The target is a MoaD/ThiS family protein from a Deltaproteobacteria bacterium.

Target sequence: MTVKAVLSALQFRKVLPHTERTLEISLPDNSTVKYVVQKLSEKVGIDIEELLKSKKVVIILKNRVLQYEEEADHKLSEGESLIFINPLIGG

Starting nanobody, numbered sequentially along the chain: QVQLQESGGGLVQPGGSLRLSCAASGFTIIDHYMRWYRQAPGEEREFVAFITKGSGITNYADSVKGRFTISRDNGKNTLYLQMNSLKPEDTAVYFCVAVLPGLDLSWGQGTQVTVSS

Predicted structure:
Amino acid sequence: MTVKAVLSALQFRKVLPHTERTLEISLPDNSTVKYVVQKLSEKVGIDIEELLKSKKVVIILKNRVLQYEEEADHKLSEGESLIFINPLIGG
Amino acid sequence: QVQLQESGGGLVQPGGSLRLSCAASGFTIIDHYMRWYRQAPGEEREFVAFITKGSGITNYADSVKGRFTISRDNGKNTLYLQMNSLKPEDTAVYFCVAVLPGLDLSWGQGTQVTVSS
Repeated sequence: MTVKAVLSALQFRKVLPHTERTLEISLPDNSTVKYVVQKLSEKVGIDIEELLKSKKVVIILKNRVLQYEEEADHKLSEGESLIFINPLIGG
Repeated sequence: QVQLQESGGGLVQPGGSLRLSCAASGFTIIDHYMRWYRQAPGEEREFVAFITKGSGITNYADSVKGRFTISRDNGKNTLYLQMNSLKPEDTAVYFCVAVLPGLDLSWGQGTQVTVSS
């Protein structure tokens, strides 16, 4: 299966060039969010899971904020996009 | 206090080899992603190689792939860059970089590598 990752949070810009911040990654079928995060980290050489666990970065999946600590085992579907952004403060 | 001290740079002829070392203090290198960058005069800093925390998976810029090898000795808390088949375009100051929490980067002071006939 193939998923798309967009690394839009400000922390990524200081380390990764523009060409490395939008990625497609090939994965086994039924891959979890946690597995994708691990493979992305290995591909770009930064600790993305640390940013998620410390809540400095959040994942948007299907137009909602994914609650990483509760949903790390969520299984992805073909062609889904994970967008890594800074959290928003909102009402 | 996090500190990184590079060494092993110098003058070498094309086709030669050098091994750079980066001694780390104030943190344990196996617990962090570690990176090498380089900067030629008048250029921006350029990614060279990384090694992941724990498992030690490595990756390289295309320009150095097959010629350079990043490694570490966790017992000495030291990162290495083995540079083989050196070319004049490899001339640069080489920096050791630690990826700290929050994607905060700690940079060494750099070591000069000059490849010239």

Every structure and binding outcome here is a computed prediction, not a measurement.

## Trial 1: T52L

Binder T52, in CDR2, rests against target E42. For T52L, the predicted outcome is a large loss of affinity. The variant has no reliable binding pose, perhaps because leucine is too long and nonpolar for a spot beside a glutamate. The starting design remains the incumbent.

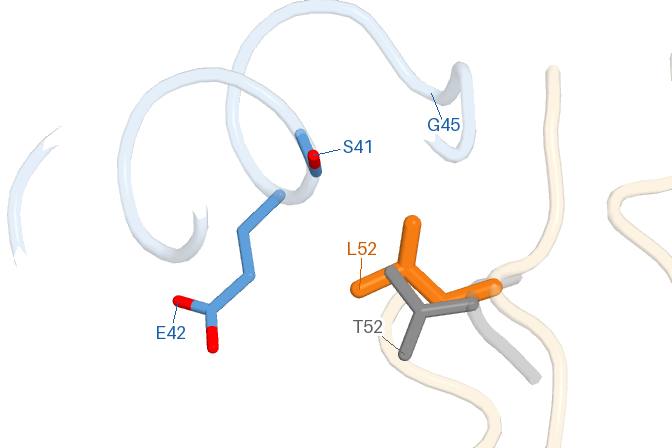
T52L near target S41, E42 and G45, with the old side chain gray, the new one orange and target residues blue. The close-ups each come from a single predicted structure, whose polar contacts are dashed; the discussion ignores those that don't recur across predictions.

## Trial 2: G102Y

The backbone of binder G102, in CDR3, hydrogen-bonds to target E50. If we introduce G102Y, we can expect looser binding. The tyrosine reaches target S54 and K56, but the hydrogen bond goes, and binder K53 and L103 lose their packing against target D47 and V15, respectively. Fitting the ring probably shifts the binder.

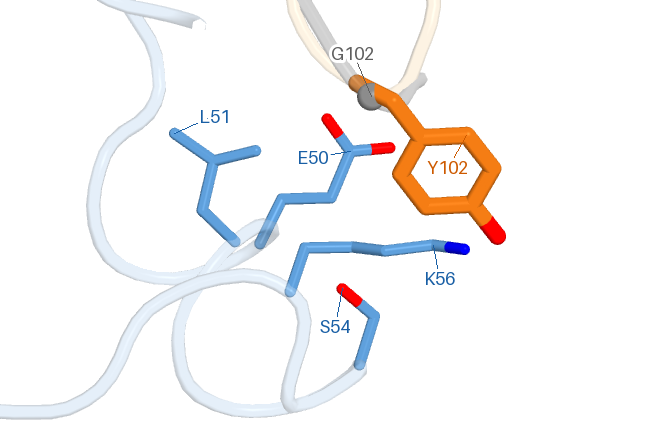
G102Y with target E50, L51, S54 and K56.

## Trial 3: L105N

Binder L105, in CDR3, lies against target V15. Following L105N, the binder is predicted to bind far more weakly. No dependable complex emerges. The polar amide is likely a poor partner for valine, which leucine can shield from water.

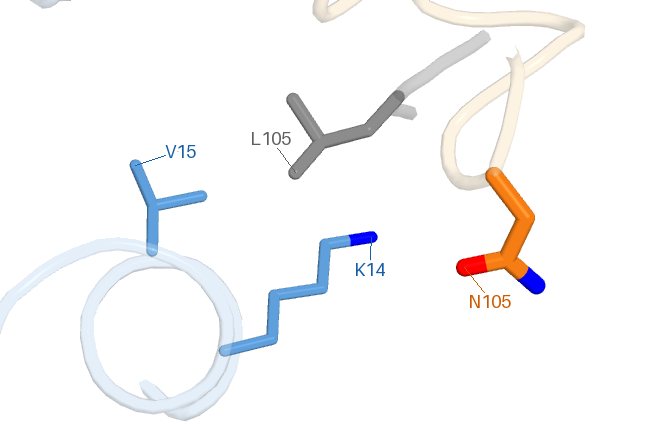
L105N laid onto the incumbent's pose, beside target K14 and V15.

## Trial 4: G102S

This mutation adds a small side chain to binder G102, the backbone partner of target E50. The predicted outcome is a large drop in affinity, with no settled pose. Since serine and tyrosine both fare poorly, the loop may need glycine's backbone freedom or its lack of bulk.

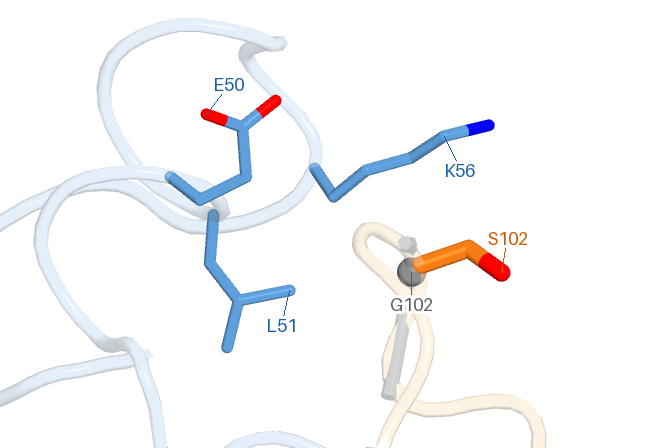
G102S with target E50, L51 and K56.

## Trial 5: V99Y

Binder V99, in CDR3, only grazes target G45. With V99Y, modelled binding loosens. The tyrosine hydrogen-bonds to the backbone of target Q11 and packs against V15 and I46. However, binder G102 and L103 lose their backbone bonds to target E50 and K14, and L103 leaves target V15. The ring seems to gain its contacts by displacing the rest of the loop.

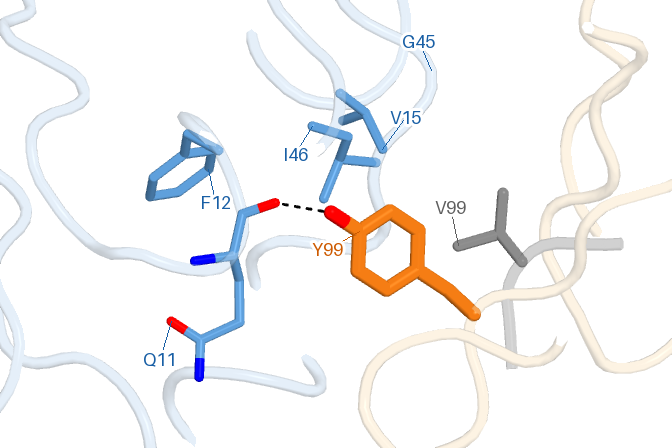
V99Y among target Q11, F12, V15, G45 and I46.

## Trial 6: Y33I

Binder Y33, in CDR1, covers target S41, G45, I46 and D47. After Y33I, the binder is expected to hold the target much more weakly. Its placement becomes uncertain, plausibly because a branched side chain cannot lie along this stretch as a flat ring does.

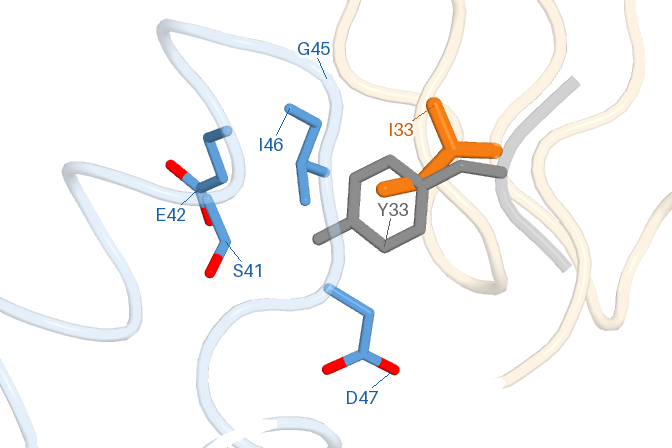
Y33I with target S41, G45, I46 and D47.

## Trial 7: P101R and L103R

In CDR3, binder P101 brushes target E50, while binder L103 nestles among target Q11, F12, V15, I46 and L51 and bonds through its backbone to K14. For the two arginines together, the prediction is a large loss of affinity. No convincing pose remains. A long, charged side chain in that mostly hydrophobic patch is a likely cause, though neither mutation is isolated.

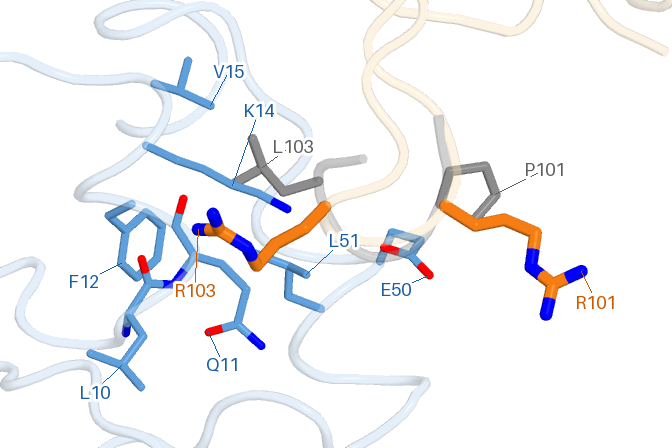
P101R and L103R laid onto the incumbent's pose, near target Q11, F12, V15, E50 and L51.

## Trial 8: Y33L

Leucine replaces the binder ring that spans target S41 and G45 through D47. If we introduce Y33L, predicted binding is far looser. As with isoleucine, the complex is poorly defined, suggesting that hydrophobicity without a flat ring is insufficient here.

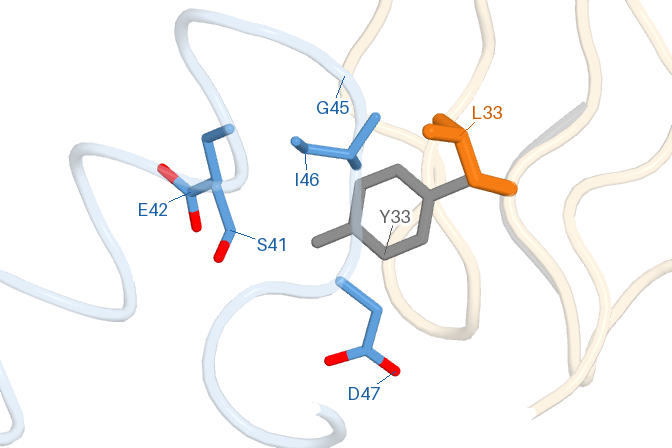
Y33L laid onto the incumbent's pose, with target S41, G45, I46 and D47.

## Trial 9: P101K

Binder P101 makes only glancing contact with target E50. Following P101K, the modelled binder binds more weakly. The lysine packs against E50 but forms no salt bridge. The contacts do not explain the loss.

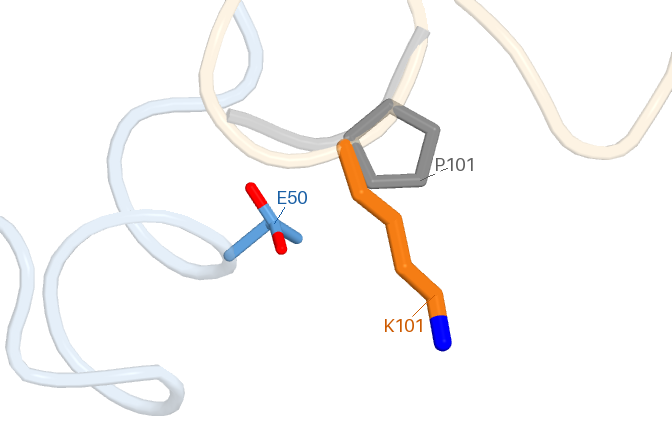
P101K beside target E50.

## Trial 10: K53W

Binder K53, in CDR2, packs against target D47 and forms a salt bridge with it. For K53W, the computed outcome is a steep loss of affinity. The binder cannot be placed reliably, probably because tryptophan removes the charge pairing and adds bulk beside the aspartate.

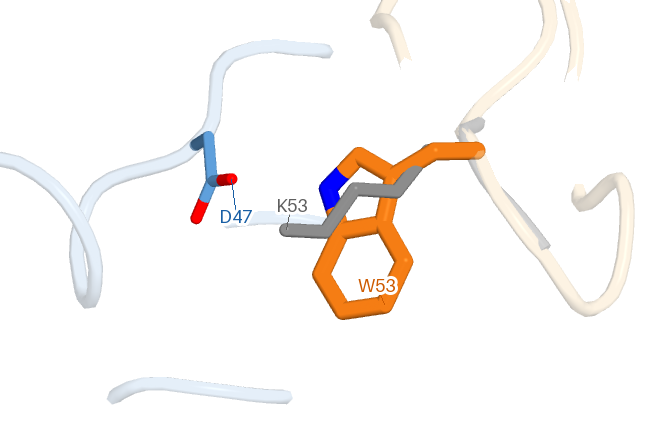
K53W laid onto the incumbent's pose, beside target D47.

## Trial 11: Y33F

This mutation removes the hydroxyl from binder Y33, which lies over target S41, G45, I46 and D47. With Y33F, we can expect tighter binding. Phenylalanine keeps those contacts, although binder L103 loses its backbone bond to target K14. The ring appears to be what matters, and the hydroxyl may have been costly to strip of water. Y33F is carried forward in the new incumbent.

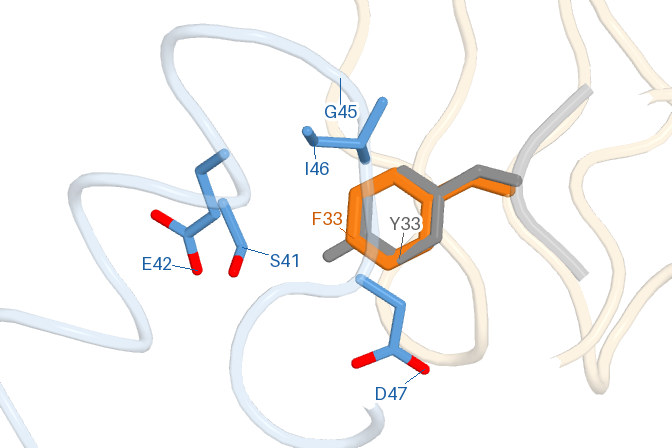
Y33F against target S41, G45, I46 and D47.

## Trial 12: F50L

Binder F50, in CDR2, sits on target E42, K43, V44 and G45, where a helix ends. After F50L, the binder is predicted to bind far more weakly than the incumbent. No clear pose is found, and leucine likely lacks the broad face needed to cover this helix end.

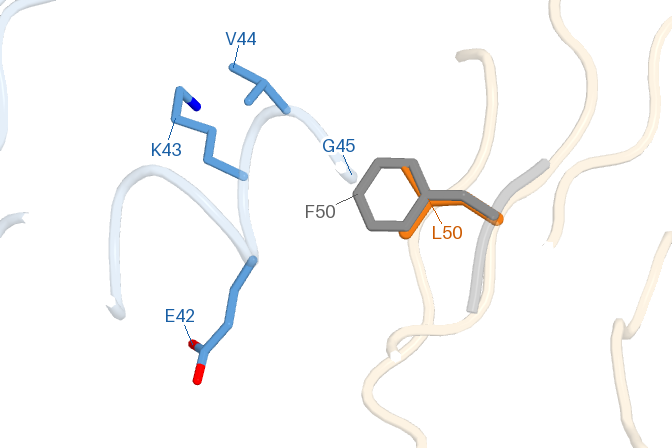
F50L with target E42, K43, V44 and G45.

## Trial 13: F50E

Glutamate replaces the same binder ring over target E42 through G45. The predicted outcome for F50E is a large loss of affinity, again without a trustworthy pose. Beyond losing the ring, the binder may suffer from placing a negative charge near target E42.

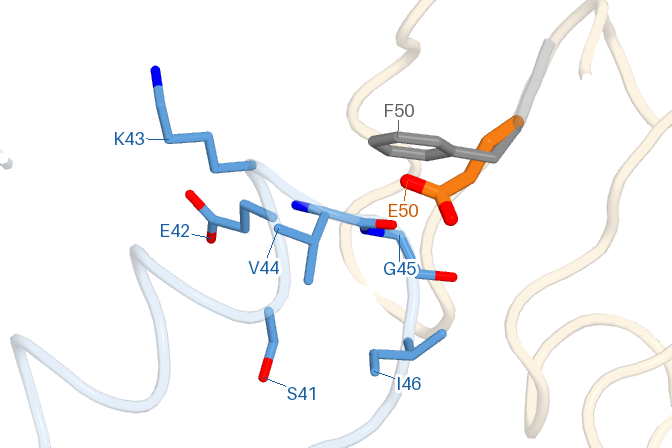
F50E laid onto the incumbent's pose, along target S41 through I46.

## Trial 14: L103Y

In the incumbent, binder L103 contacts target Q11, F12, V15, I46 and L51. If we introduce L103Y, computed binding is much looser. The variant has no well-defined position on the target, suggesting that this patch has little room for anything larger than leucine.

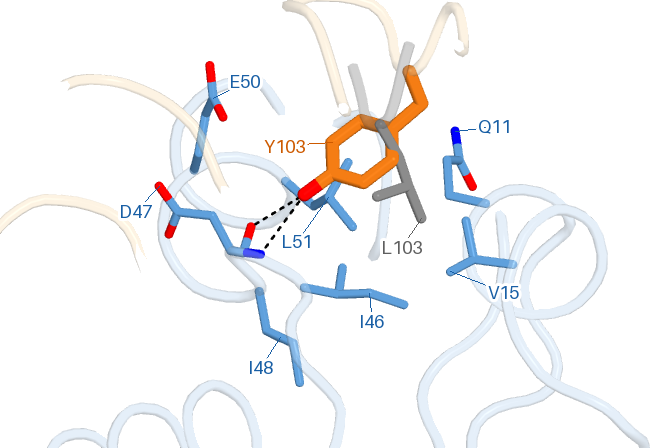
L103Y among target Q11, V15, I46, E50 and L51.

## Trial 15: F50M and K53N

Binder F50 covers target E42 through G45, and binder K53 pairs with target D47. Following F50M and K53N, the binder is expected to bind far more weakly. Its pose is unresolved. An aromatic face and a positive charge disappear together, so either or both could be responsible.

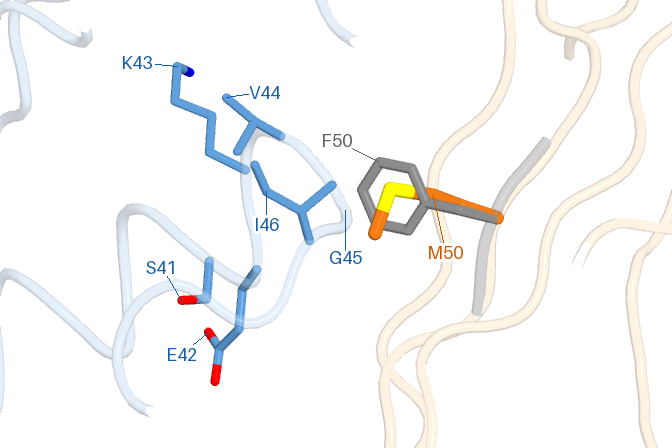
F50M laid onto the incumbent's pose, along target S41 through I46.

## Trial 16: V99I

This mutation adds one carbon to binder V99, which skims target G45. For V99I, the predicted outcome is a gain of affinity. Isoleucine packs against target I46, binder R35 now meets target V15, and binder L103 recovers its backbone bond to target K14. Unlike tyrosine, this modest extension seems to fill space without disturbing the loop. V99I joins Y33F in the incumbent.

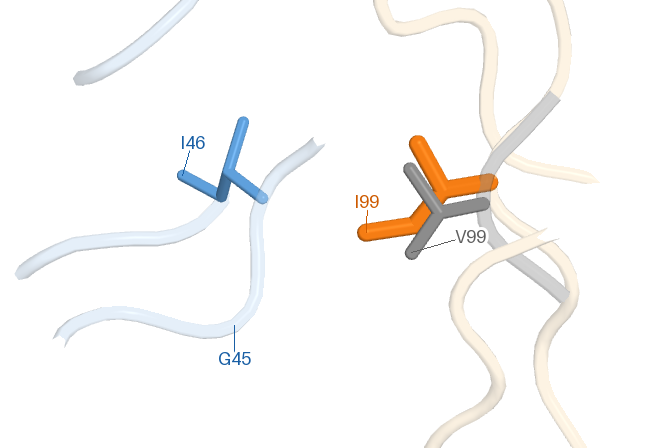
V99I beside target G45 and I46.

## Trial 17: D104E

Binder D104, in CDR3, is just within reach of target K14. With D104E, predicted binding holds about steady. The longer glutamate forms a salt bridge with K14, whose benefit may be offset by the cost of desolvating and ordering two flexible side chains. The incumbent keeps D104.

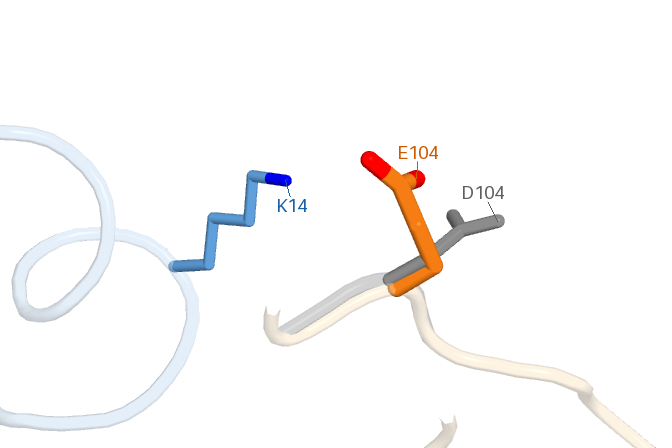
D104E beside target K14.

## Trial 18: P101S and L103G

Binder P101 lightly touches target E50, while binder L103 packs among target Q11, F12, V15, I46 and L51 and bonds to K14. Following P101S and L103G, the binder is predicted to bind more strongly.

S101 still only brushes target E50, and G103 gives up the leucine's packing but keeps the backbone bond. Binder Y37, in the framework, gains a hydrogen bond to the backbone of target V15, and binder L105 now packs against target K14. A slimmer, more flexible loop may settle closer, which would also fit the poor showing of the variants with tyrosine or arginine at 103. Neither mutation can be credited alone, and both enter the incumbent.

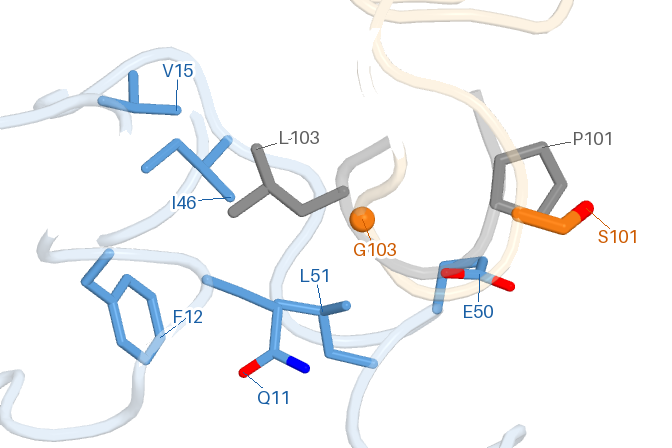
P101S and L103G with target Q11, F12, V15, I46, E50 and L51.

## Trial 19: F50L and D104W

Binder F50 spans target E42 through G45, and binder D104 grazes target K14. For F50L with D104W, the predicted outcome is a large loss of affinity. Leucine retains only target G45, tryptophan finds no consistent partner, and binder R35 loses its bond to the G45 backbone. Binder T52 gains packing on target E42 and binder N59 bonds to the backbone of target K43, evidently without compensating. Trial 12 points to F50L as a likely cause, while the effect of D104W is unknown.

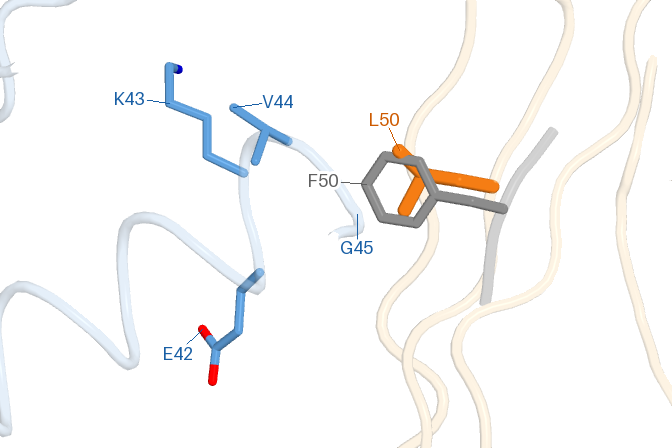
F50L against target E42, K43, V44 and G45.

## The final design and what the target favors

The best design carries Y33F, V99I, P101S and L103G. It has a confidently modelled interface and is predicted to bind far more strongly than the start.

Final sequence: QVQLQESGGGLVQPGGSLRLSCAASGFTIIDHFMRWYRQAPGEEREFVAFITKGSGITNYADSVKGRFTISRDNGKNTLYLQMNSLKPEDTAVYFCVAILSGGDLSWGQGTQVTVSS

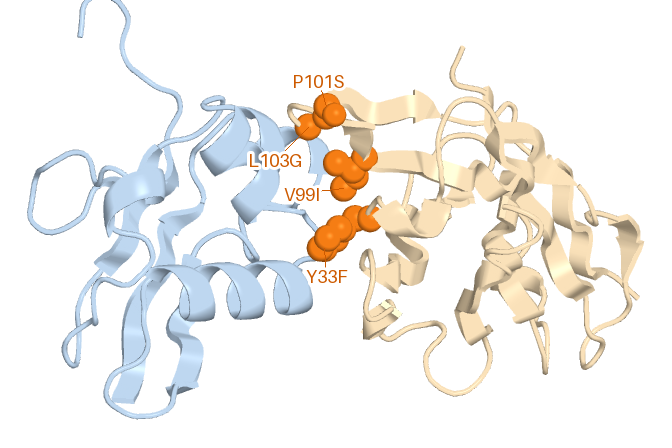
The final complex, with the target pale blue, the binder pale orange and side chains that differ from the start as orange spheres.

The predictions favor a binder that covers target S41 through D47 with flat aromatic rings, with phenylalanine the best residue tried at both 33 and 50. Beside them, binder K53 supplies a positive charge for target D47, and a medium-sized hydrophobic residue, I99, meets target I46. Binder R35 and Y37 hydrogen-bond to the target backbone and binder I57 rests on target E42, though none of these is tested by mutation.

In the rest of CDR3, the predictions favor small residues that bind through their backbone: G102 toward target E50, and G103, introduced together with S101, toward target K14. Hydrophobic L105 covers target K14 and V15.

They disfavor non-aromatic residues at binder 33 or 50, leucine at 52, tryptophan at 53, tyrosine at 99 or 103, lysine at 101, a side chain at 102 and asparagine at 105. An added contact, even a salt bridge, does not by itself improve predicted affinity, so each mutation is best judged by its effect on the whole interface.